Student: The target is a bacterial helix-hairpin-helix domain-containing protein, possibly just one domain of it, and the binder is an antibody Fv.

Target sequence: MKLQIDRAAIRQLEDLPNIGKAGAADLRLLGIHTPAQLIGQDPYRMYEELCRLTKTRHDPCVYDVFISAVRFMEGAPALPWWNYTAERKAYLRAGK

Starting Fv: VH: QVQLVQSGAEVKKPGASVKVSCKASGYTFTRYLMHWVRQAPGQGLEWMGYIKPRFGRTKYNEKFRGKATMTSDTSASTAYMELSSLRSDDTAVYYCARTEQGKLRFDYWGQGTTVTVSS VL: DIVMTQSPSTLSASVGDRVTITCKASQDIDKLLAWYQQKPGKAPKLLISDASTLQSGVPSRFSGSGSGTEFTLTISSLQPDDFATYFCQQFWTATWTFGQGTKLEIK

Structure prediction before any mutation:
């Protein structure tokens, strides 16, 4: 995954790192239709809301995918979602 | 009702630093970005950066990297901006403003803090 | 950074006039643009978001239009309270830049 992605050129959700068709559909369900709408989002609240809307508990890697997408739009490098797994586990353990 | 109340005006000498506060009320502080915006006398608005209070993450306009430091205290629902190594061209009104998650707009602004840097 | 260019820089008009202020973006920003009104000594006030969505409490004589790179703010019948400086702001990237402002003065 390249670290030098021009955020200003990303126009649709599927252009985001770690976001394919399924991820984009999940984001649209959350009311997120453009990449810019990820700025300022809370990826942990996004996960919980997705579970509520779909009435199912999703794979925990979905936290990490959401963290990666939000962080990327806020200026972080385009990193694989699994780079956020340790951070997510620590957050959930601390009593979320 | 949403309010952003900023600390009072400051007069500083070149080389000093200043820390401006922005106390938020009427909403869940950690659900919003807090931005800082500069307006030099007779000039337009200039976005300086934001802090995401829940995690303390910041994004700076590169022009202000090293000049401004943005922090927050979630227990006090207060954002701070410190300006270091003040120069006369740092004289401006500094505003805080918030962005509601997913709304892409600055819907509430603080009243502004005038910082004057003079010999 | 996305450069936002407003025109005109200054506009003189009379009460009752229809006025239009233009904002151009250096690249396509879809409809991710807001308009603000600022009076001397006061903080900016949000008028319009998403290029055309009127903020609650803003008089209906204000309207916004445009997408892509060119946007307009229109005041259909100017009132005394409308003499102020107007700014556009883009929300396409995290470096959220403003236009340089348009000062609307009473003739």
């Amino acid at each position: 995954m390249k670290l030098q992605i021009d955020r200003a050129a990303i126009r649709q959700l599927e252009d985001l790192p770690n976001i394919g068709k399924a991820g984009a559909a999940d984001l649209r369900l959350l009311g997120i239709h453009t990449p810019a709408q990820l700025i300022g989002q809370d990826p942990y609240r996004m996960y919980e809301e997705l579970c509520r809307l779909t009435k199912t508990r999703h794979d925990p890697c979905v936290y990490d995918v959401f963290i990666s997408a939000v962080r990327f739009m806020e200026g972080a490098p385009a990193l694989p979602w699994w780079n956020y797994t340790a951070e997510r586990k620590a957050y959930l353990r601390a009593g979320k | 009702q949403v309010q952003l109340v900023q600390s009072g005006a400051e007069v500083k000498k070149p080389g000093a630093s200043v820390k401006v506060s922005c106390k938020a009320s009427g909403y869940t502080f950690t659900r919003y970005l807090m931005h800082w915006v500069r307006q030099a006398p007779g000039q337009g608005l200039e976005w300086m950066g934001y802090i995401k209070p829940r995690f303390g993450r910041t994004k700076y306009n590169e022009k202000f990297r090293g000049k401004a430091t943005m922090t927050s205290d979630t227990s006090a629902s207060t954002a701070y901006m410190e300006l270091s190594s003040l120069r006369s061209d740092d004289t401006a009104v500094y505003y805080c403003a918030r962005t509601e998650q997913g709304k892409l707009r600055f819907d509430y602004w603080g009243q502004g803090t005038t910082v004057t840097v003079s010999s | 950074d996305i450069v936002m260019t407003q025109s005109p820089s200054t506009l003189s008009a009379s009460v009752g006039d229809r006025v239009t202020i233009t904002c151009k973006a250096s690249q396509d920003i879809d409809k991710l643009l807001a308009w603000y009104q600022q009076k001397p000594g006061k903080a900016p006030k949000l008028l319009i978001s998403d290029a055309s969505t009127l903020q609650s409490g803003v008089p209906s004589r204000f309207s916004g239009s445009g997408s892509g790179t060119e946007f307009t703010l229109t005041i259909s019948s100017l009132q005394p309270d409308d003499f102020a400086t107007y700014f556009c702001q883009q929300f396409w990237t995290a470096t959220w830049t403003f236009g340089q402002g348009t000062k609307l003065e009473i003739k």

Where is the site?

Tutor: It spans loops and helices, taking in Arg7 to Arg11, Ala36 to Arg45, the area around Glu74, and Tyr91. Numbering is sequential along each chain. H: and L: mark the binder's heavy and light chains, and unprefixed residues are the target's. All structures and binding effects here are predictions, not measurements.

Student: True or false: glutamate in place of L:Asp30, with arginine in place of L:Trp92, would cost some binding.

Tutor: False; predicted binding improves, and this becomes the working design. L:Asp30 only grazes Arg11, whereas the longer glutamate lies against it and forms a salt bridge. L:Arg92 gives up tryptophan's packing and sits near the similarly charged Arg11, but hydrogen-bonds to the backbone of Ile10 as well as Ala8. Either substitution could supply the gain.

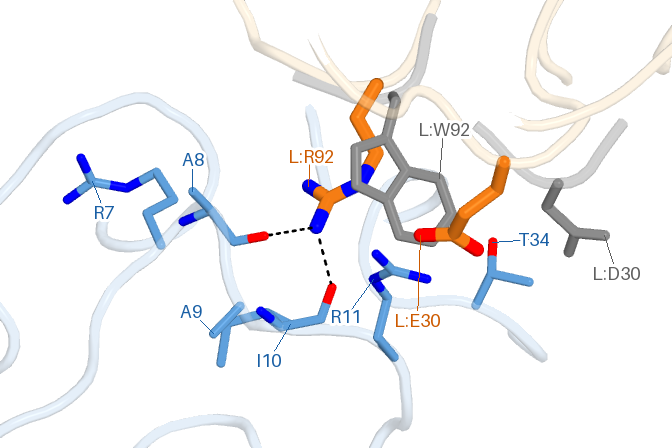
Arginine in place of L:Trp92 and glutamate in place of L:Asp30, with old side chains gray, new ones orange, and target residues including Ala8 and Arg11 blue. Each close-up shows one of several predicted models, with close polar atoms joined by dashes; the text follows the consensus of the predictions, so the two can differ.

Student: What does serine in place of L:Glu30, with tryptophan in place of L:Arg92, do to affinity?

Tutor: Reduces it in the predictions, so the working design stands. Serine, short and uncharged, loses the salt bridge to Arg11. Tryptophan regains its packing against Ala8 and Arg11 but lacks the bond to Ile10. This suggests that polar contacts serve this loop better than aromatic bulk.

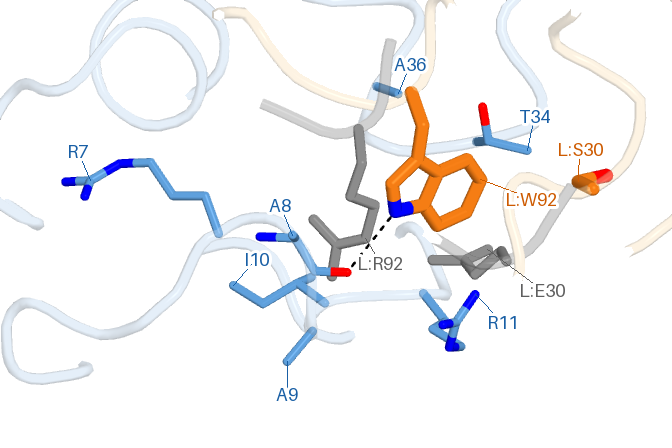
Tryptophan in place of L:Arg92 and serine in place of L:Glu30, beside Arg7 to Arg11.

Student: Verdict on phenylalanine in place of H:Leu104 and asparagine in place of L:Arg92?

Tutor: Strongly detrimental, as modelled. In the working design, the leucine rests against Ala36 and Gln37, and the arginine reaches the backbone of Ala8 and Ile10. The variant cannot be placed reliably on the target, so there are no new contacts to explain the drop.

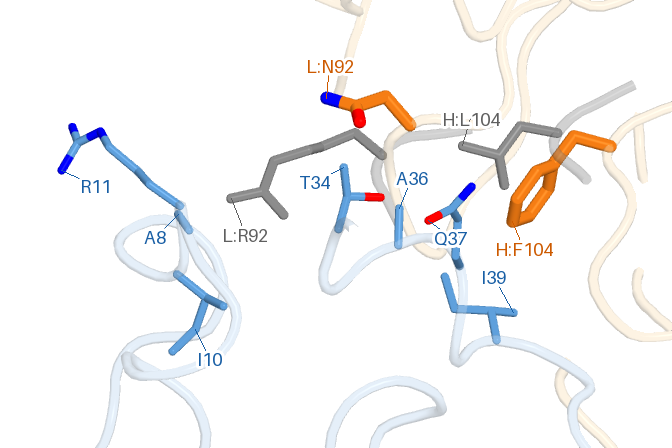
Asparagine in place of L:Arg92 and phenylalanine in place of H:Leu104, with Ala8, Ile10, Ala36 and Gln37.

Student: True or false: tyrosine in place of L:Phe91, with phenylalanine in place of L:Trp96, would weaken binding.

Tutor: False; computed binding strengthens, and both substitutions carry forward. The ring at L:91 goes from brushing Ala36 to brushing Ile39, while L:Phe96 touches Ile39 less than tryptophan does. However, H:Leu104 leaves Ala36 and Gln37 to settle against Ile39, joined by L:Ala94. The smaller ring at L:96 may let its neighbours close around that hydrophobic side chain.

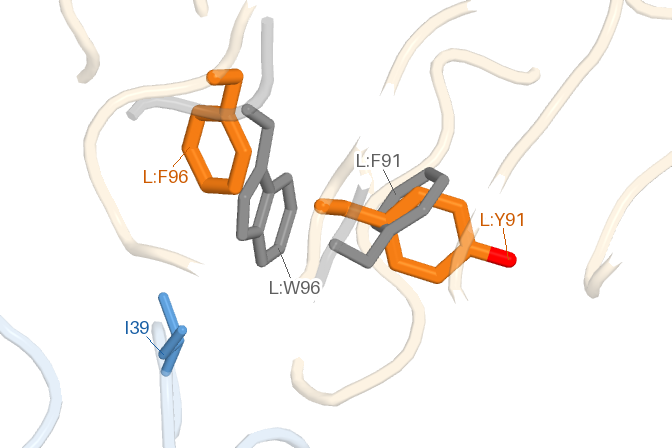
Phenylalanine in place of L:Trp96 and tyrosine in place of L:Phe91, beside Ile39.

Student: How does affinity respond to proline in place of H:Gln101 and serine in place of L:Ala94?

Tutor: It is predicted to rise, making this the working design. Serine keeps alanine's contact with Ile39 and Glu74 and adds hydrogen bonds to the backbone of Met73 and Glu74. Proline extends glutamine's packing from Gln41 to Gly40 as well, and the adjacent H:Gly102 gains a backbone-to-backbone hydrogen bond with Ile39. Proline's rigidity may position the loop for that bond, but the credit cannot be divided.

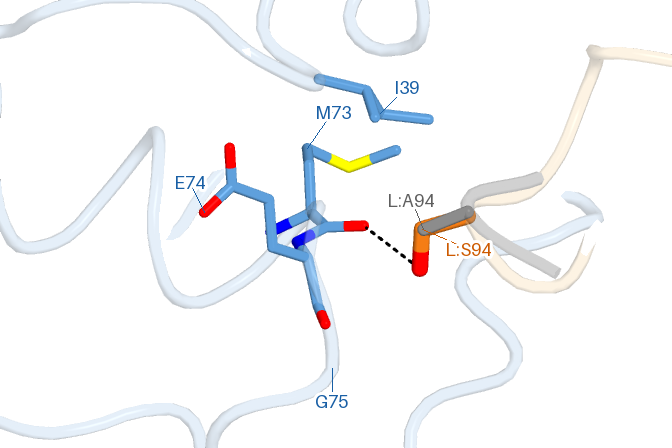
Serine in place of L:Ala94, with Ile39, Met73 and Glu74.

Student: Your verdict on serine in place of H:Pro101 and glutamate in place of L:Asp28?

Tutor: Detrimental to predicted binding. Serine still meets Gly40 and Gln41, and glutamate keeps the salt bridge to Arg11, though the hydrogen bond from L:Asp28's backbone gives way to packing. That lost bond or a more flexible heavy-chain loop could be responsible.

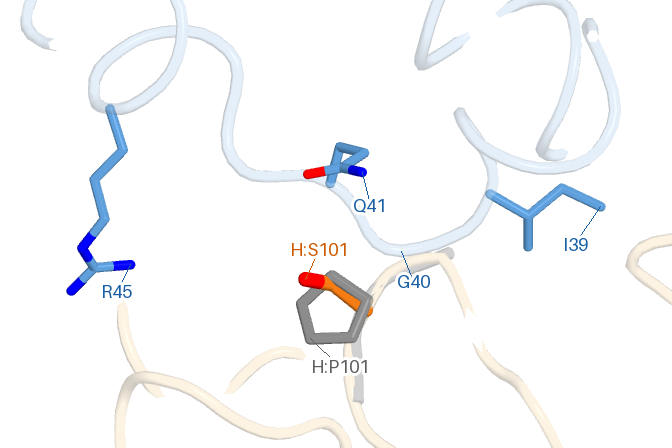
Serine in place of H:Pro101, beside Gly40 and Gln41.

Student: True or false: alanine in place of H:Arg57, with histidine in place of H:Pro101, would cost binding.

Tutor: True, and the predicted loss is large. H:Arg57 lies against Arg71 despite their shared charge and forms a salt bridge with Glu87, which alanine cannot do. Histidine may also fit poorly where proline meets Gly40 and Gln41. Both ideas are tentative, since this design yields no dependable bound structure.

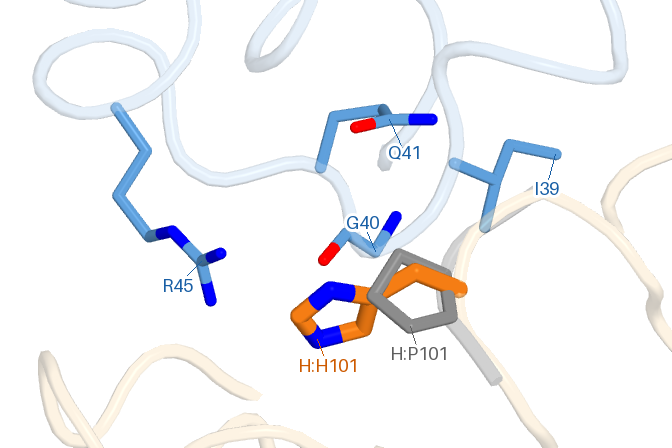
Histidine in place of H:Pro101, with Gly40, Gln41 and Arg45.

Student: What do threonine in place of H:Gly102 and asparagine in place of L:Ser94 do to affinity?

Tutor: They lower computed affinity sharply. Threonine loses glycine's backbone bond to Ile39 and only skims Ile32, Gln37 and Gln41. Asparagine still bonds to the Glu74 backbone, but lacks serine's contacts with Met73 and Ile39. Both positions seem to suit small residues that can approach the target's main chain.

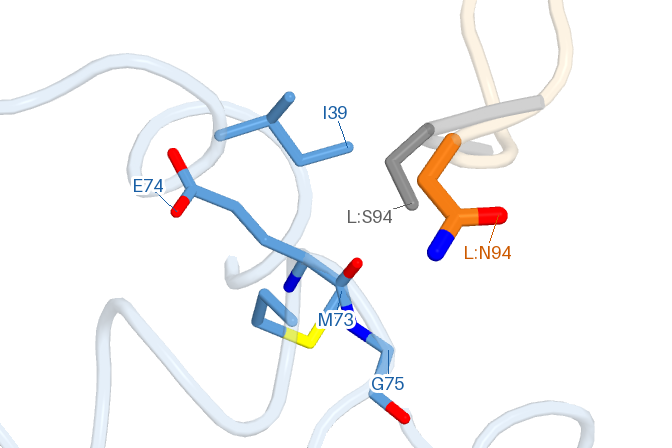
Asparagine in place of L:Ser94, with Ile39, Met73 and Glu74.

Student: Verdict on phenylalanine in place of H:Leu33 and alanine in place of H:Gly102?

Tutor: Very detrimental in the predictions. The leucine sits against Gly40, next to where the binder's glycine bonds to Ile39. Extra bulk could crowd this close approach, although the variant's placement is too uncertain to show a clash.

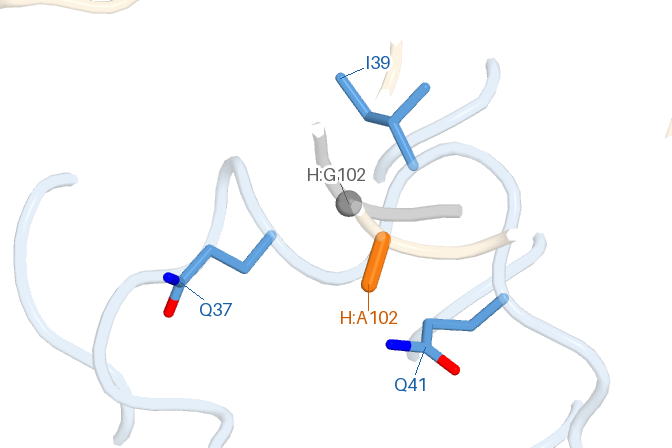
Alanine in place of H:Gly102, near Gln37, Ile39 and Gln41.

Student: True or false: serine in place of H:Lys52, with tyrosine in place of H:Arg57, would reduce binding.

Tutor: True; expected binding falls steeply. H:Lys52 touches Gly40, hydrogen-bonds to the Gln41 backbone and pairs with Glu74, while H:Arg57 pairs with Glu87. No trustworthy arrangement emerges for the variant, but neither replacement is charged, so losing those salt bridges is a plausible cause.

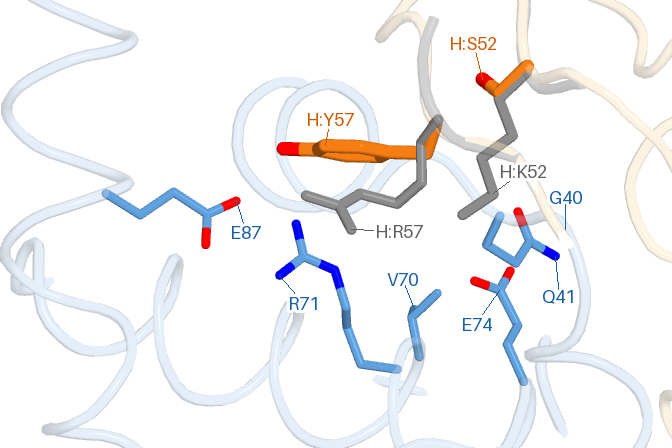
Tyrosine in place of H:Arg57 and serine in place of H:Lys52, laid onto the working design's pose near Gln41, Glu74 and Glu87.

Student: What happens to affinity with tryptophan in place of H:Tyr50 and asparagine in place of H:Pro101?

Tutor: Modelled affinity drops. Tryptophan makes fuller contact with Glu74 than tyrosine does, but asparagine keeps only the Gly40 part of proline's packing. The hydrogen bonds from H:Gly102 to Ile39, L:Asp28 to Arg11 and L:Ser94 to Met73 also disappear, apparently outweighing the added contact.

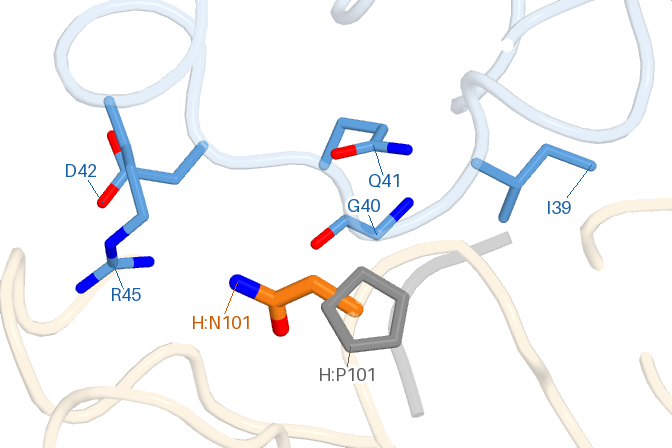
Asparagine in place of H:Pro101, with Ile39, Gly40 and Gln41.

Student: And the verdict on serine in place of H:Pro101 with tyrosine in place of L:Asp28?

Tutor: Detrimental, as computed. Serine again preserves proline's contacts. Tyrosine leans on Arg11 but cannot replace aspartate's salt bridge, and L:Glu30 loses its own bridge too. Arg11 probably prefers acidic partners, though serine accompanies both substitutions at L:28 and could contribute to both losses.

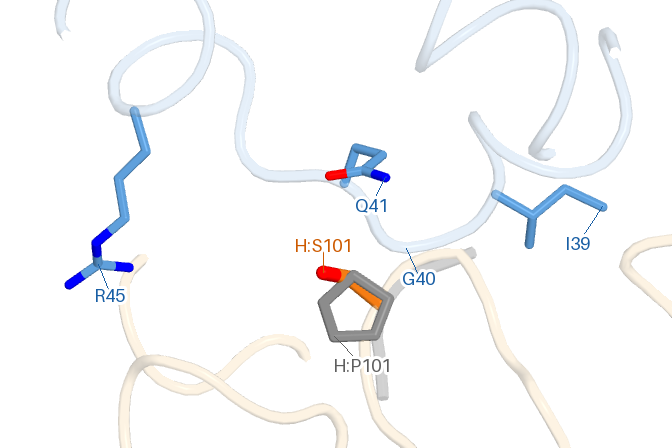
Serine in place of H:Pro101, with Ile39, Gly40, Gln41 and Arg45.

Student: True or false: aspartate in place of L:Leu32, with tryptophan in place of L:Arg92, would cost binding.

Tutor: True, by a wide predicted margin. In the working design, L:Arg92 now bonds to the backbone of Arg7, Ala8 and Ile10 and rests against Ala36. Tryptophan instead lies against Arg7 and Arg11, bonding to Arg7 through its own backbone. Both residues at L:32 hardly reach Ala36, so the contacts say little about aspartate's share.

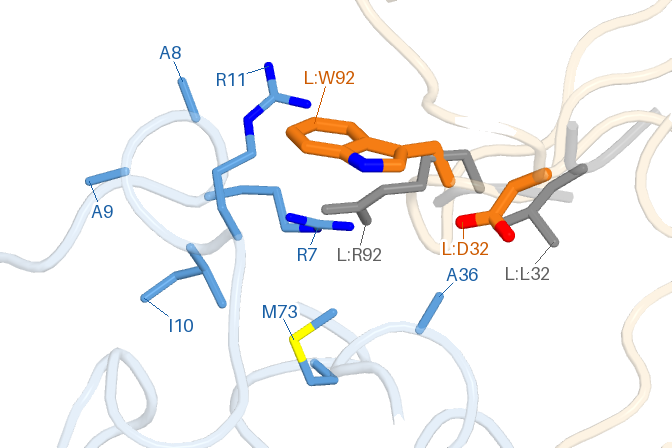
Tryptophan in place of L:Arg92 and aspartate in place of L:Leu32, with Arg7 to Arg11 and Ala36.

Student: What does leucine in place of H:Pro101, with tryptophan in place of L:Arg92, do to affinity?

Tutor: Reduces it greatly in the predictions. Tryptophan again forfeits arginine's bonds to Ala8 and Ile10. Leucine covers Gly40 and Gln41 as proline does, yet H:Gly102 loses its bond to Ile39. That fits the idea that proline helps shape the loop, without isolating its effect.

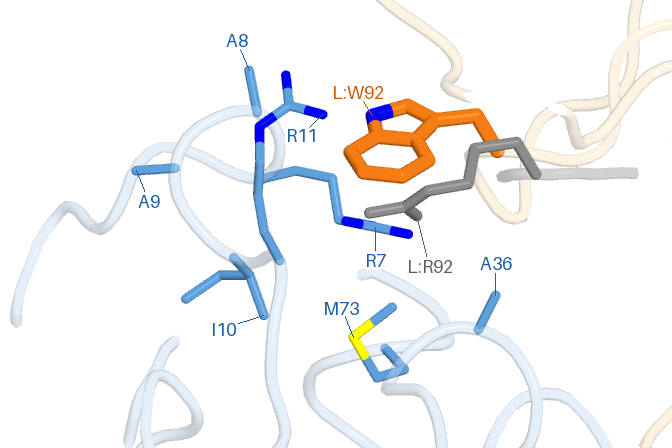
Tryptophan in place of L:Arg92, beside Arg7, Ala8, Ile10 and Arg11.

Student: Verdict on glutamate in place of H:Gly102 and asparagine in place of L:Phe96?

Tutor: Severely detrimental to modelled binding. Glutamate adds bulk and charge where glycine meets the Ile39 backbone, and asparagine puts a polar group where phenylalanine brushes the same residue. Either might disturb the fit around Ile39, but the complex is too uncertain to tell.

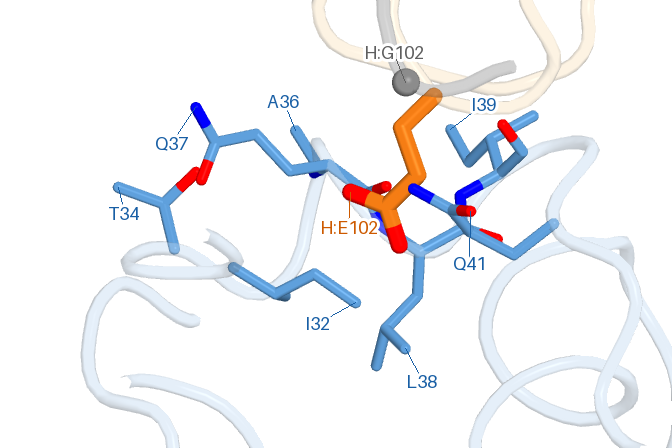
Glutamate in place of H:Gly102, laid onto the working design's pose near Gln37, Ile39 and Gln41.

Student: True or false: tryptophan in place of H:Phe55, with serine in place of H:Lys59, would weaken binding.

Tutor: True; predicted binding is far weaker. Phenylalanine nestles among Asp42, Tyr44 and Tyr91, whereas tryptophan retains only Tyr91, perhaps because its larger ring fits less well. Serine loses lysine's hydrogen bond to the Glu74 backbone, and the bond from L:Ser94 to Met73 goes too.

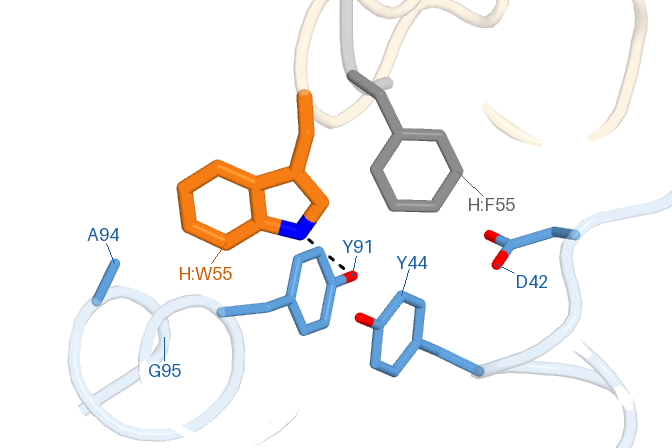
Tryptophan in place of H:Phe55, with Asp42, Tyr44 and Tyr91.

Student: Which design comes out best overall?

Tutor: The working design carrying H:Pro101, L:Glu30, L:Tyr91, L:Arg92, L:Ser94 and L:Phe96. It is predicted to bind far better than the starting Fv, and its interface is modelled with confidence.

Final sequence: VH: QVQLVQSGAEVKKPGASVKVSCKASGYTFTRYLMHWVRQAPGQGLEWMGYIKPRFGRTKYNEKFRGKATMTSDTSASTAYMELSSLRSDDTAVYYCARTEPGKLRFDYWGQGTTVTVSS VL: DIVMTQSPSTLSASVGDRVTITCKASQDIEKLLAWYQQKPGKAPKLLISDASTLQSGVPSRFSGSGSGTEFTLTISSLQPDDFATYFCQQYRTSTFTFGQGTKLEIK

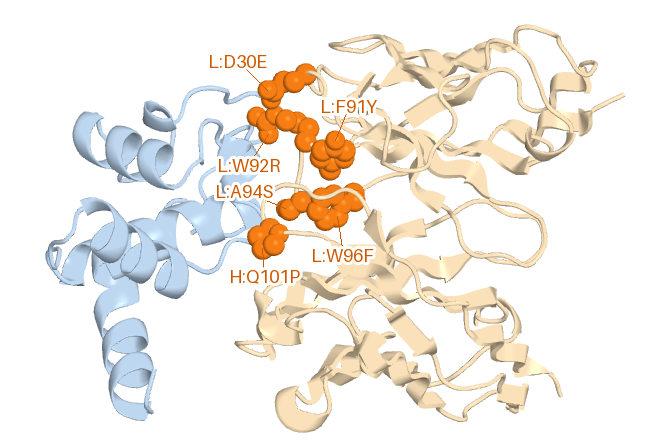
The whole final complex, with the target pale blue, the binder pale orange, and side chains that differ from the start as orange spheres.

Student: So what does this target want from a binder?

Tutor: The substitutions come in pairs, so preferences at single positions are inferences. Along Arg7 to Arg11, the predictions favor acidic side chains at L:28 and L:30 to pair with Arg11, and a long hydrogen-bond donor, arginine, at L:92 to reach the target's backbone.

Around Ile39 to Gln41, they favor a compact fit: rigid proline at H:101, glycine at H:102, and moderately sized hydrophobic residues in H:Leu33, H:Leu104 and L:Phe96. A small hydroxyl side chain at L:94 suits the backbone of Met73 and Glu74.

The target's acidic residues are met by positive charges, with H:Lys52 at Glu74, H:Arg54 at Asp42 and H:Arg57 at Glu87. Nearby, H:Lys59 bonds to the Glu74 backbone and H:Phe55 supplies a ring for Tyr44 and Tyr91.

The predictions argue against removing those charges, replacing H:Pro101, enlarging H:Gly102 or L:Ser94, or putting tryptophan at H:50, H:55 or L:92. They favor keeping the salt bridges and backbone hydrogen bonds over adding bulk.